# Substitutions in a minibinder against purine-nucleoside phosphorylase

The target is a bacterial purine-nucleoside phosphorylase.

Target sequence: MIGISACLTGIACRYDGRSNLVQPLDQLIQQGKAIAFCPEVLGGLTTPREPAEIVGGTAEDVWSGTAKVMTVSGEDVTESFKAGALVALEQAQQAKITVAVLKANSPSCGSQMVYDGTFSGNKIIGSGLTAALFRQNHIQVVDEHTCDFLLE

Starting binder: NSESERERRAIIAMINYTINDIEEVMEAIIKYMGRLYFLERMGDSPGVRRRIRRVRRRIRHLMEELRSLMRMLFEALRELQ

A model of the two together, with the target as the first chain:
């Protein structure tokens, strides 16, 4: 069973209210080979919402309590992001997911890159909160750019 | 005022994210076009034909996404005034 960020399946749950439909990923859902989830919505965040970035460290630092997830206006949304990641992990474990396709660059789902906390469009190497949590729990994380091996 | 400034900062952030998304989609298109070039030079077989169809479909979807992102960018730039 494969996990997929809901926006990649056509669900309009991104911060800007859009989706990023990747049709072969949605086909996996229709075939019963995958389930969709949105950690940010699972954590109680609305659609649409202000963009957010990890500030003051890495995703690991957020989990340990030394960094935060902040919106562009300065609202602290750390606990919502953490709660959503934990619900997503629970769903993934219940479905026996071993690989997840998460949305690139997201402060929750980023697999390789995240924004640097300055809200200026600068990307740095790092993981989102859900991506980091999944990897710690033996779930492989890829994104819409690195998932081709699942789409044979 | 502070609400207007907050809205403007959010629009600017959205513009920057959209520009990055455009770059990523363009890079993906280039990658798949290169893959298509090599597949078209391979021998003809059902397996090669299936891979060509899959790659062409992926390029078509990426081009559609690029078009959508460009519209978003222009709309956001218009709102920035």
């Amino acid at each position: 069973m494969i996990g997929i960020s809901a926006c990649l399946t056509g669900i309009a749950c991104r911060y800007d209210g859009r989706s990023n439909l990747v049709q072969p990923l949605d086909q996996l859902i229709q075939q019963g080979k995958a389930i969709a989830f949105c950690p940010e919505v699972l954590g109680g965040l609305t659609t649409p919402r202000e963009p957010a970035e990890i500030v003051g460290g890495t995703a690991e630092d957020v989990w340990s309590g030394t960094a935060k997830v902040m919106t562009v206006s300065g609202e602290d949304v750390t606990e919502s992001f953490k709660a959503g990641a934990l619900v997503a992990l629970e769903q993934a474990q219940q479905a026996k997911i071993t690989v997840a396709v998460l949305k690139a660059n997201s402060p929750s789902c980023g697999s390789q890159m995240v924004y640097d906390g300055t809200f200026s469009g600068n990307k740095i190497i790092g993981s989102g909160l859900t991506a980091a949590l999944f990897r710690q729990n033996h779930i492989q994380v890829v994104d819409e750019h690195t998932c081709d091996f699942l789409l044979e | 005022n502070s609400e207007s400034e907050r809205e403007r900062r959010a629009i600017i952030a959205m513009i920057n994210y959209t520009i990055n998304d455009i770059e990523e989609v363009m890079e993906a298109i280039i990658k798949y076009m290169g893959r298509l070039y090599f597949l078209e030079r391979m021998g003809d077989s059902p397996g090669v034909r299936r891979r060509i169809r899959r790659v062409r479909r992926r390029i078509r979807h990426l081009m559609e996404e690029l078009r959508s992102l460009m519209r978003m960018l222009f709309e956001a730039l218009r709102e920035l005034q």

All structures and binding outcomes here are computed predictions, not measurements.

## N16T/Y17L

On binder helix 1, N16 rests against target S120, while Y17 lies against target Y15, P51 and Y115 and hydrogen-bonds to target E53. The bottom line on N16T/Y17L is far poorer predicted binding than the starting design, our first incumbent.

The mutant cannot be placed reliably. Leucine lacks both the ring and the hydroxyl of tyrosine, a likely cost, though N16T may contribute.

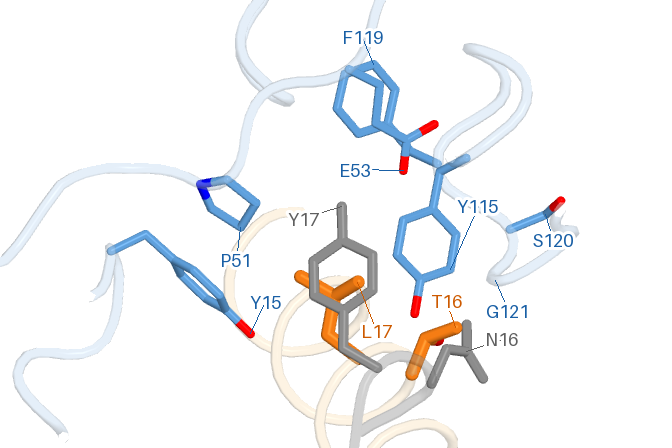
Y17L and N16T near target Y15, P51, E53, Y115 and S120, with old side chains gray, new ones orange and target residues blue. In every panel, a dashed line is a polar contact in that particular model; some don't hold up in repeat predictions, and the text doesn't count them.

## I19Q/Y32F/R54L/H61E

On helix 1, I19 has no lasting target contact and Y32 hydrogen-bonds to target D148. On helix 2, R54 grazes target L151 and E152, and H61 hydrogen-bonds to target Q23. With these substitutions, the binder is expected to bind less tightly.

F32 and E61 stay near their partners but lose the hydrogen bonds. Those losses could matter, as could a less stable fold with polar glutamine replacing I19.

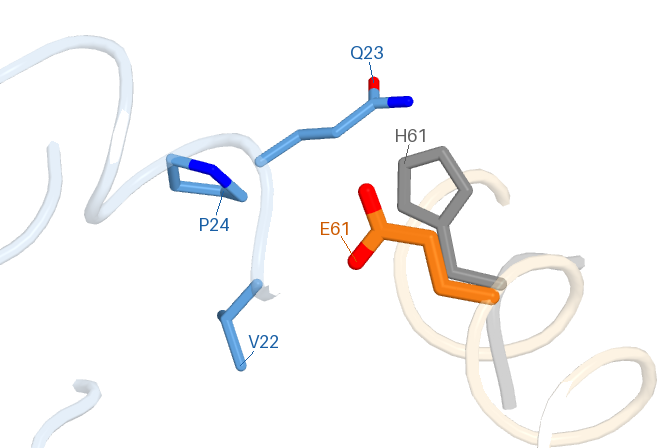
H61E beside target V22, Q23 and P24.

## Y17F/D21E/K31Y/R58K

Binder Y17 hydrogen-bonds to target E53, D21 and R58 form salt bridges with target R14 and D148 respectively, and K31 brushes target H145 and D148. This mutant is predicted to be strongly affinity-lowering.

No dependable bound structure emerges. Removing the Y17 hydroxyl or changing the reach of the charged side chains might be responsible.

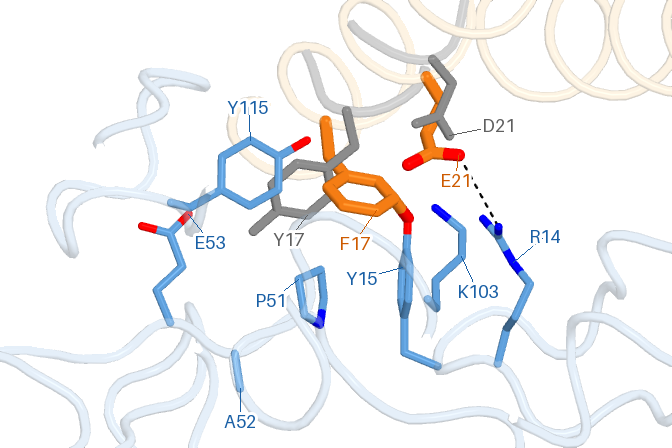
Y17F and D21E near target R14, Y15, P51, E53 and Y115.

## R9M/N20F/E65Q/S68P

Binder R9 grazes target V72, and binder N20 hydrogen-bonds to target Y115 and the G121 backbone. On helix 2, E65 and S68 hydrogen-bond to target N20 and R18 respectively. The change seems to hurt predicted binding.

The binder shifts, laying F20 against target F119, S120 and G121. The replaced residues' hydrogen bonds vanish, Y17 leaves target Y115, and binder E24 trades target K123 for K103. The bulky ring may force the shift, and proline may distort helix 2.

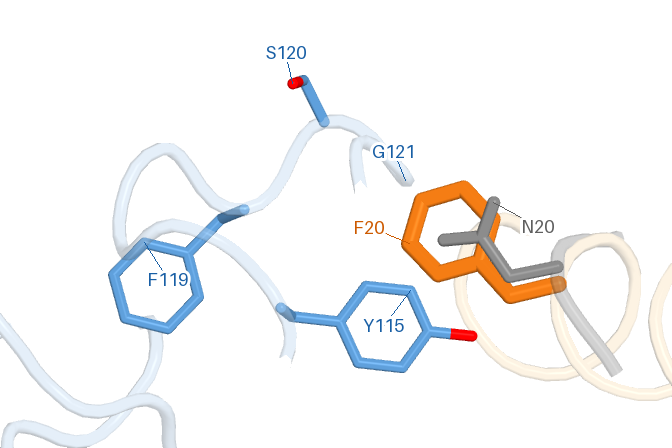
N20F near target Y115, F119, S120 and G121, with the old binder laid onto the new pose.

## R9N/R54K/R58L/L69D

Binder R58 pairs with target D148, while R9 skims target V72, R54 target L151 and E152, and L69 target R18. What these substitutions do is reduce predicted binding.

The mutant's placement is uncertain, so contacts cannot explain the result. Leucine cannot keep a salt bridge, and aspartate at 69 might destabilize helix 2.

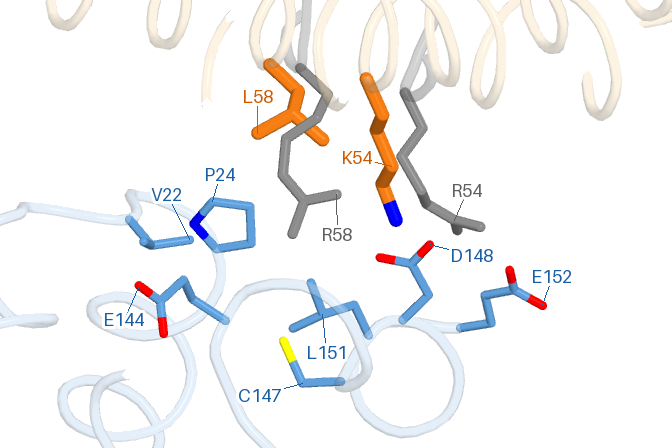
R58L and R54K near target D148, L151 and E152.

## R6K/R9Y

Early in helix 1, R6 leans on target S73 and R9 just reaches target V72. Versus the incumbent, R6K/R9Y is predicted to bind about equally well, and is not kept.

Y9 settles against target V72 while K6 draws back from S73, so gain and loss may cancel.

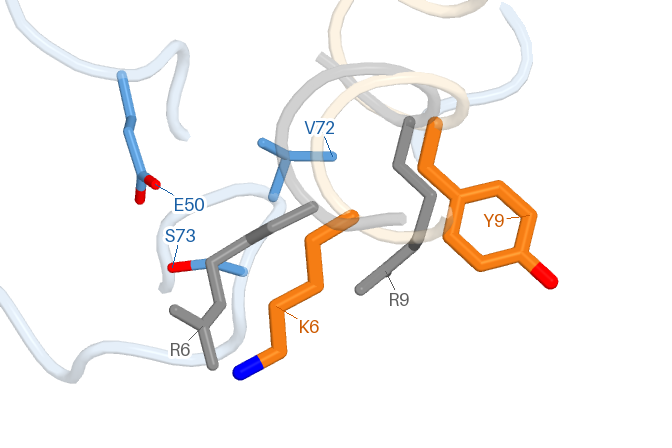
R9Y and R6K beside target E50, V72 and S73.

## Y32F/G47D/H61E/M72Y

Binder Y32 and H61 hydrogen-bond to target D148 and Q23 respectively. On helix 2, G47 has no regular partner and M72 lies against target R18. The bottom line is essentially unaffected predicted binding, so the incumbent stays.

Both hydrogen bonds go, Y72 keeps contact with target R18, and binder E65 gains a salt bridge to it. Those hydrogen bonds look dispensable or replaceable, which casts suspicion on I19Q or R54L in the earlier mutant containing Y32F/H61E.

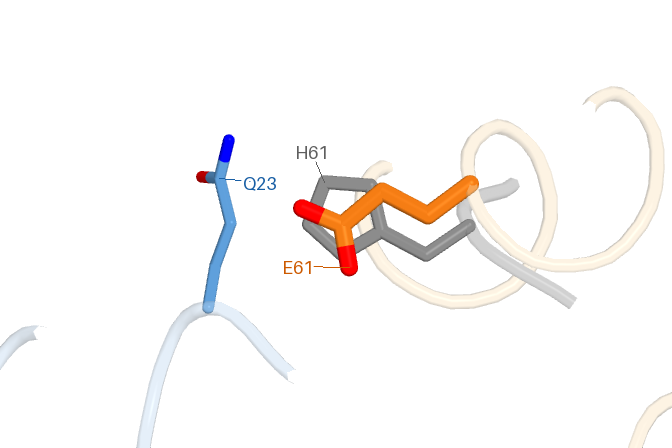
H61E beside target Q23.

## A13P/R35Q

On helix 1, A13 brushes target F119 and R35 forms a salt bridge with target D148. With A13P/R35Q, the binder is expected to bind about as tightly, and neither substitution is retained.

P13 meets target F119 more fully, while Q35 hardly reaches D148. Either the salt bridge matters little, or the added nonpolar contact offsets its loss.

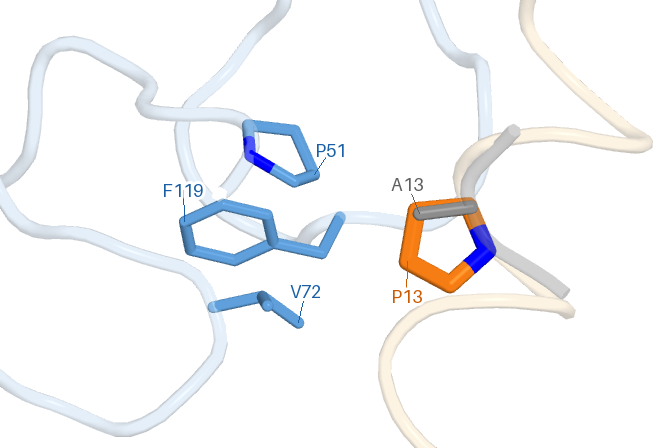
A13P near target P51, V72 and F119.

## R6T/E24N

Binder R6 touches target S73. E24, midway along helix 1, hydrogen-bonds to target N105 and H145 and pairs with target K123. Mutant R6T/E24N is predicted to be affinity-lowering.

T6 preserves its contact, but N24 merely rests against target H145. The shorter, neutral side chain probably cannot sustain the glutamate's polar network.

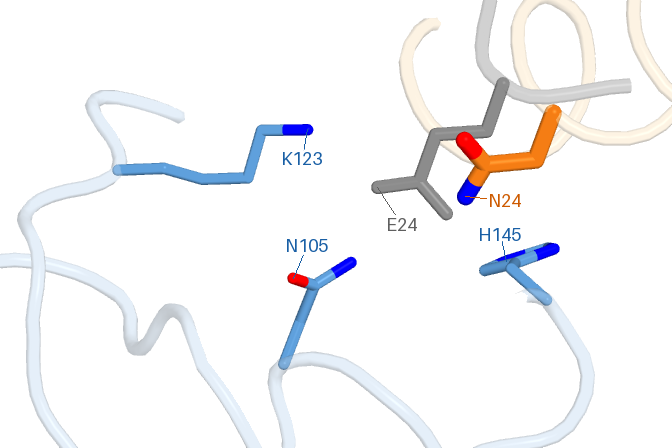
E24N among target N105, K123 and H145.

## A10I/A13V

On helix 1, A10 and A13 only just reach target V72 and F119 respectively. The change seems to help predicted binding greatly, and A10I/A13V becomes the incumbent.

I10 contacts target E50 and V72, and V13 nestles among target P51, V72 and F119. Binder M14 now meets target Y15, although H61 loses its hydrogen bond to target Q23. The larger aliphatic side chains likely bury a hydrophobic patch that alanine leaves underfilled, though their separate contributions are unknown.

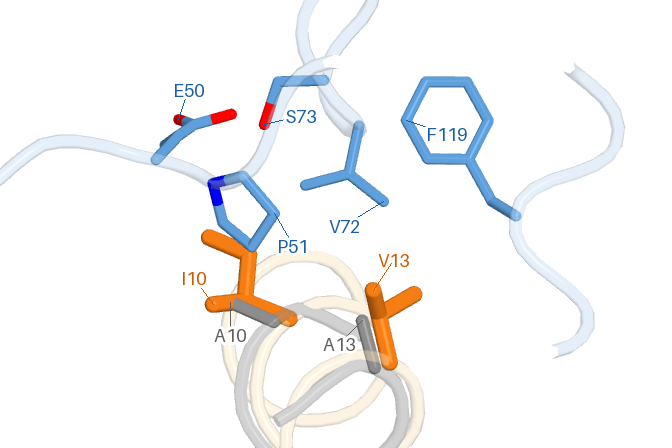
A13V and A10I near target E50, P51, V72 and F119.

## I10D/Y17F

Binder I10 sits against target E50 and V72, while Y17 contacts target Y15, P51 and Y115 and hydrogen-bonds to E53. What I10D/Y17F does is sharply reduce predicted binding.

No trustworthy complex results. Aspartate would put negative charge beside a glutamate and a nonpolar surface, and phenylalanine cannot supply the hydrogen bond. Either could be costly.

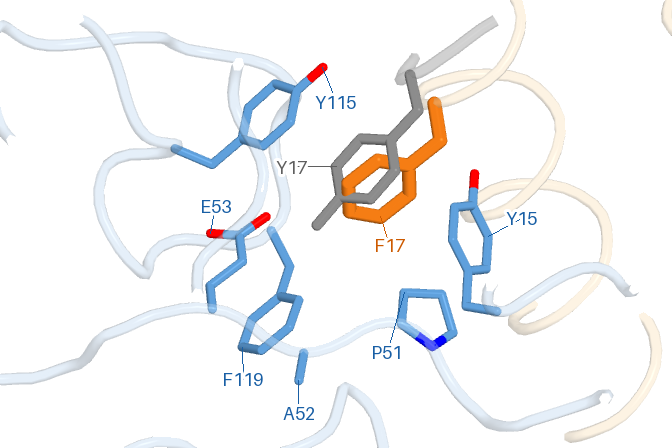
Y17F near target Y15, P51, E53 and Y115.

## R6K/E65D

In the incumbent, R6 pairs with target E50 and touches S73, and E65 hydrogen-bonds to target N20. Versus that design, R6K/E65D is modelled as binding about equally well, and is set aside.

K6 and D65 keep only glancing contact with target S73 and N20 respectively. The lost polar interactions may be worth little because water competes for them.

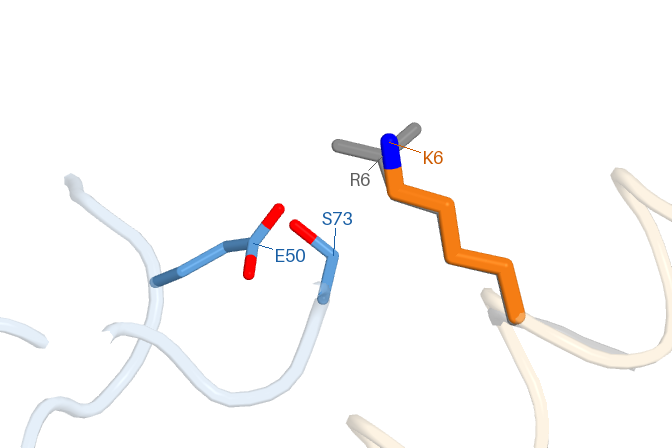
R6K beside target E50 and S73.

## N16Y/Y32F/S68E/M72Y

Binder N16 touches target S120, Y32 hydrogen-bonds to target D148, and M72 and, faintly, S68 contact target R18. The bottom line is improved predicted binding, and these substitutions join A10I/A13V in the incumbent.

Y16 spreads over target S120 and G121, and Y72 lies against target Y15. F32 and E68 only skim target D148 and G17 respectively, and binder N20 loses contact with target K123. Added aromatic surface may explain the gain. Y32F and M72Y appeared earlier in a neutral mutant, which hints at a role for N16Y without isolating it.

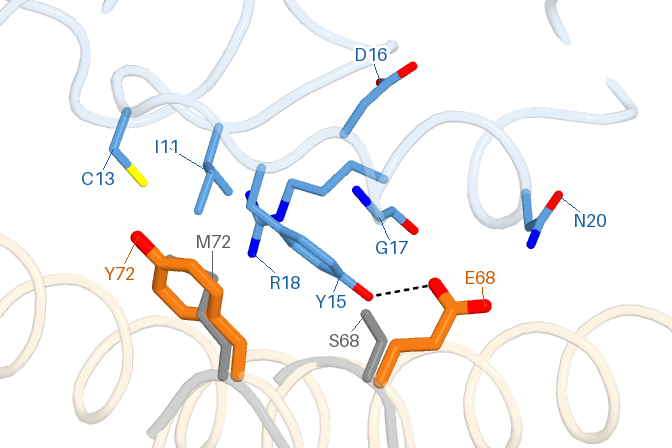
M72Y and S68E near target Y15, G17 and R18.

## R6H/F32I/R58A/E65M

Binder R6 now hydrogen-bonds to target S73. The others make light contacts: F32 with target D148, R58 with target P24, E144 and D148, and E65 with target L21. With these substitutions, the binder is expected to bind far less tightly.

H6 touches target S73 without the hydrogen bond, the other new residues disengage, and binder K31 loses a salt bridge to target D148. Several small losses may add up, particularly the loss of positive charge around that aspartate.

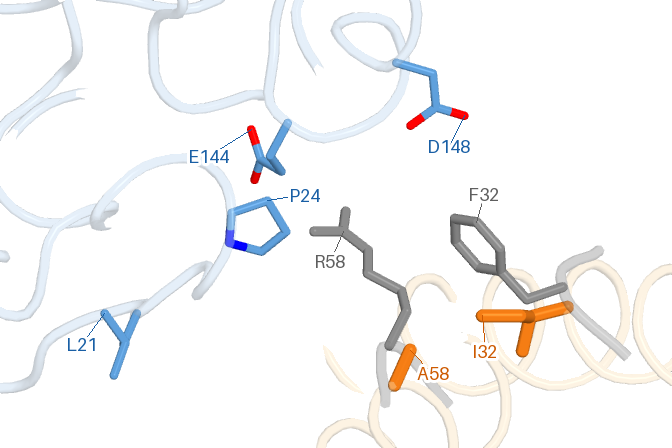
R58A and F32I near target L21, P24, E144 and D148.

## Y16V/F32M

Binder Y16 covers target S120 and G121, and F32 brushes target D148. Mutant Y16V/F32M is computed to be affinity-lowering.

V16 reaches only target G121, M32 makes no lasting contact, and the bridge from binder K31 to target D148 disappears again. A ring at 16 probably covers the loop better, and one at 32 may help position K31.

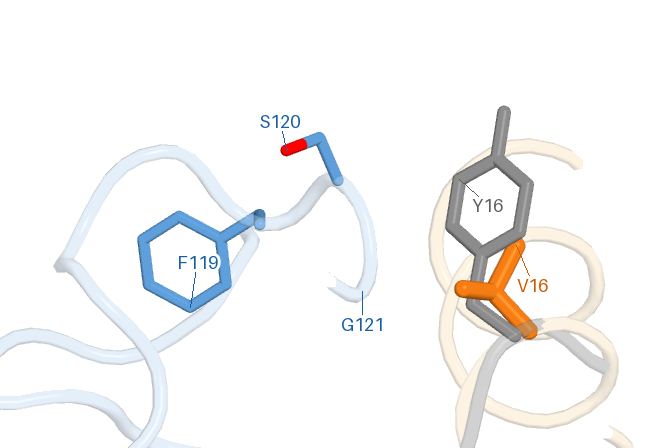
Y16V beside target F119, S120 and G121.

## S4R/Y16D/N20D/E65Q

Binder S4, at the start of helix 1, has no stable partner. Y16 covers target S120 and G121, binder N20 hydrogen-bonds to target Y115 and G121, and E65 grazes target L21. The change seems to hurt modelled binding.

R4 stays unengaged, and Q65 hydrogen-bonds to target N20. D20 keeps the bond to target Y115 and gains a salt bridge with K123, but loses the G121 backbone bond. Binder D16 reaches only target G121. The new polar contacts apparently fail to repay the weaker hold on this loop.

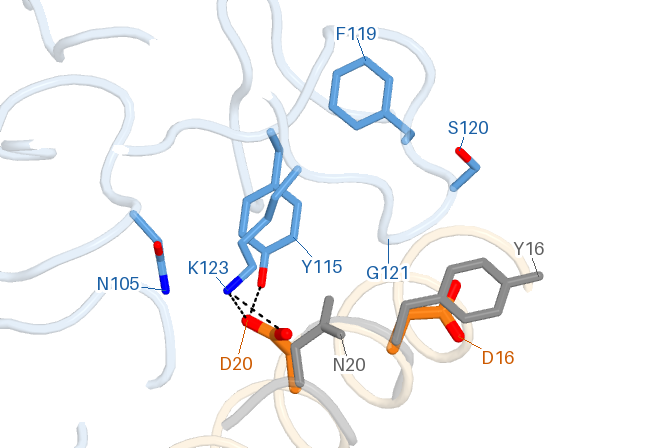
N20D and Y16D near target Y115, S120, G121 and K123.

## Y17F/R35A

Binder Y17 lies against target P51, E53 and Y115, hydrogen-bonding to E53, and R35 pairs with target D148. What Y17F/R35A does is greatly reduce expected binding.

F17 retains the ring contacts and adds target Y15, but the hydrogen bond is gone, and A35 is out of contact. Since the R35 salt bridge was lost without evident cost in A13P/R35Q, and every mutant containing Y17F fares far worse, the missing hydroxyl is the likelier cause.

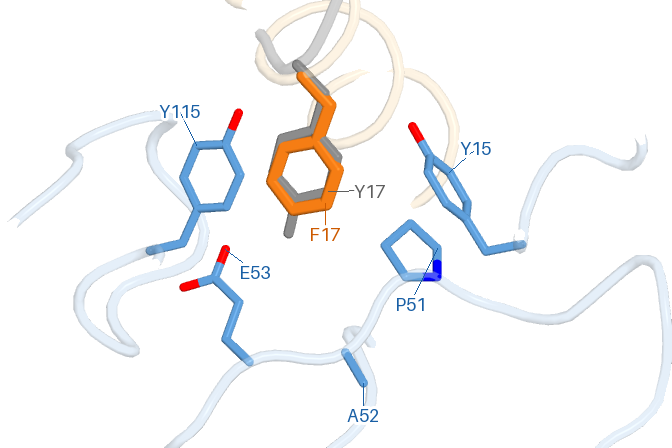
Y17F among target Y15, P51, E53 and Y115.

## R9G/I10N/N20V/E68V

Binder R9 and I10 both contact target V72, with I10 also meeting E50. Binder N20 hydrogen-bonds to target Y115 and G121, and E68 skims target G17. Versus the incumbent, this mutant is predicted to bind worse.

G9 scarcely reaches target V72, N10 moves to target P51, and V68 disengages. V20 touches target Y115, G121 and K123 without hydrogen bonds. Uncovering V72 and losing those bonds probably both cost, and glycine may loosen the helix.

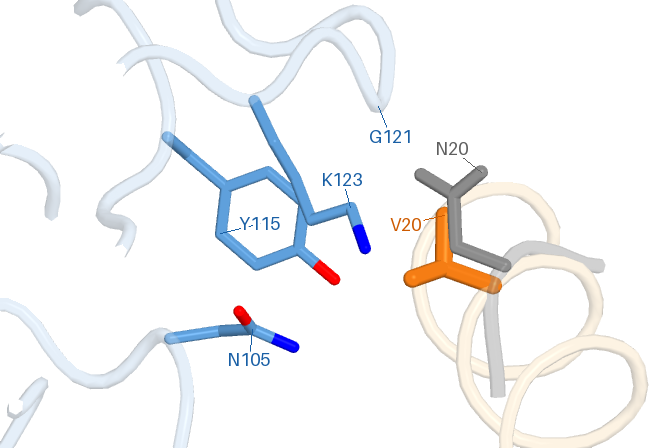
N20V near target N105, Y115, G121 and K123.

## What this target wants from a binder

The best design overall carries A10I/A13V/N16Y/Y32F/S68E/M72Y and is predicted to bind far better than the starting binder.

Final binder: NSESERERRIIIVMIYYTINDIEEVMEAIIKFMGRLYFLERMGDSPGVRRRIRRVRRRIRHLMEELRELMRYLFEALRELQ

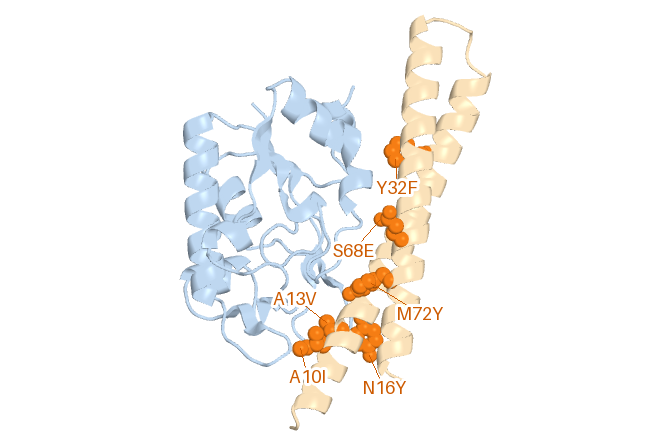
The whole final complex, with the target pale blue, the binder pale orange and side chains that differ from the start as orange spheres.

Because substitutions always come in groups here, preferences at single positions are inferences. The predictions favor an interface carried mainly by helix 1. Branched hydrophobic residues at binder positions 10 and 13 cover target P51, V72 and F119, and an aromatic residue at 16 covers target S120 and G121. Polar groups need a precise fit: tyrosine at 17 for target E53, asparagine at 20 for target Y115 and the G121 backbone, and glutamate at 24 for target N105, K123 and H145.

Around this core, the predictions favor keeping positive charge near target D148, supplied by binder K31 and R35, with an aromatic residue at 32. Tyrosine at 72 fits against target Y15, and binder positions 6, 61 and 65 tolerate some variation. The changes to avoid, on these predictions, are removing the Y17 hydroxyl, making position 10 polar, placing a small residue at 16, replacing binder N20 or E24, and stripping several peripheral contacts around target D148 at once.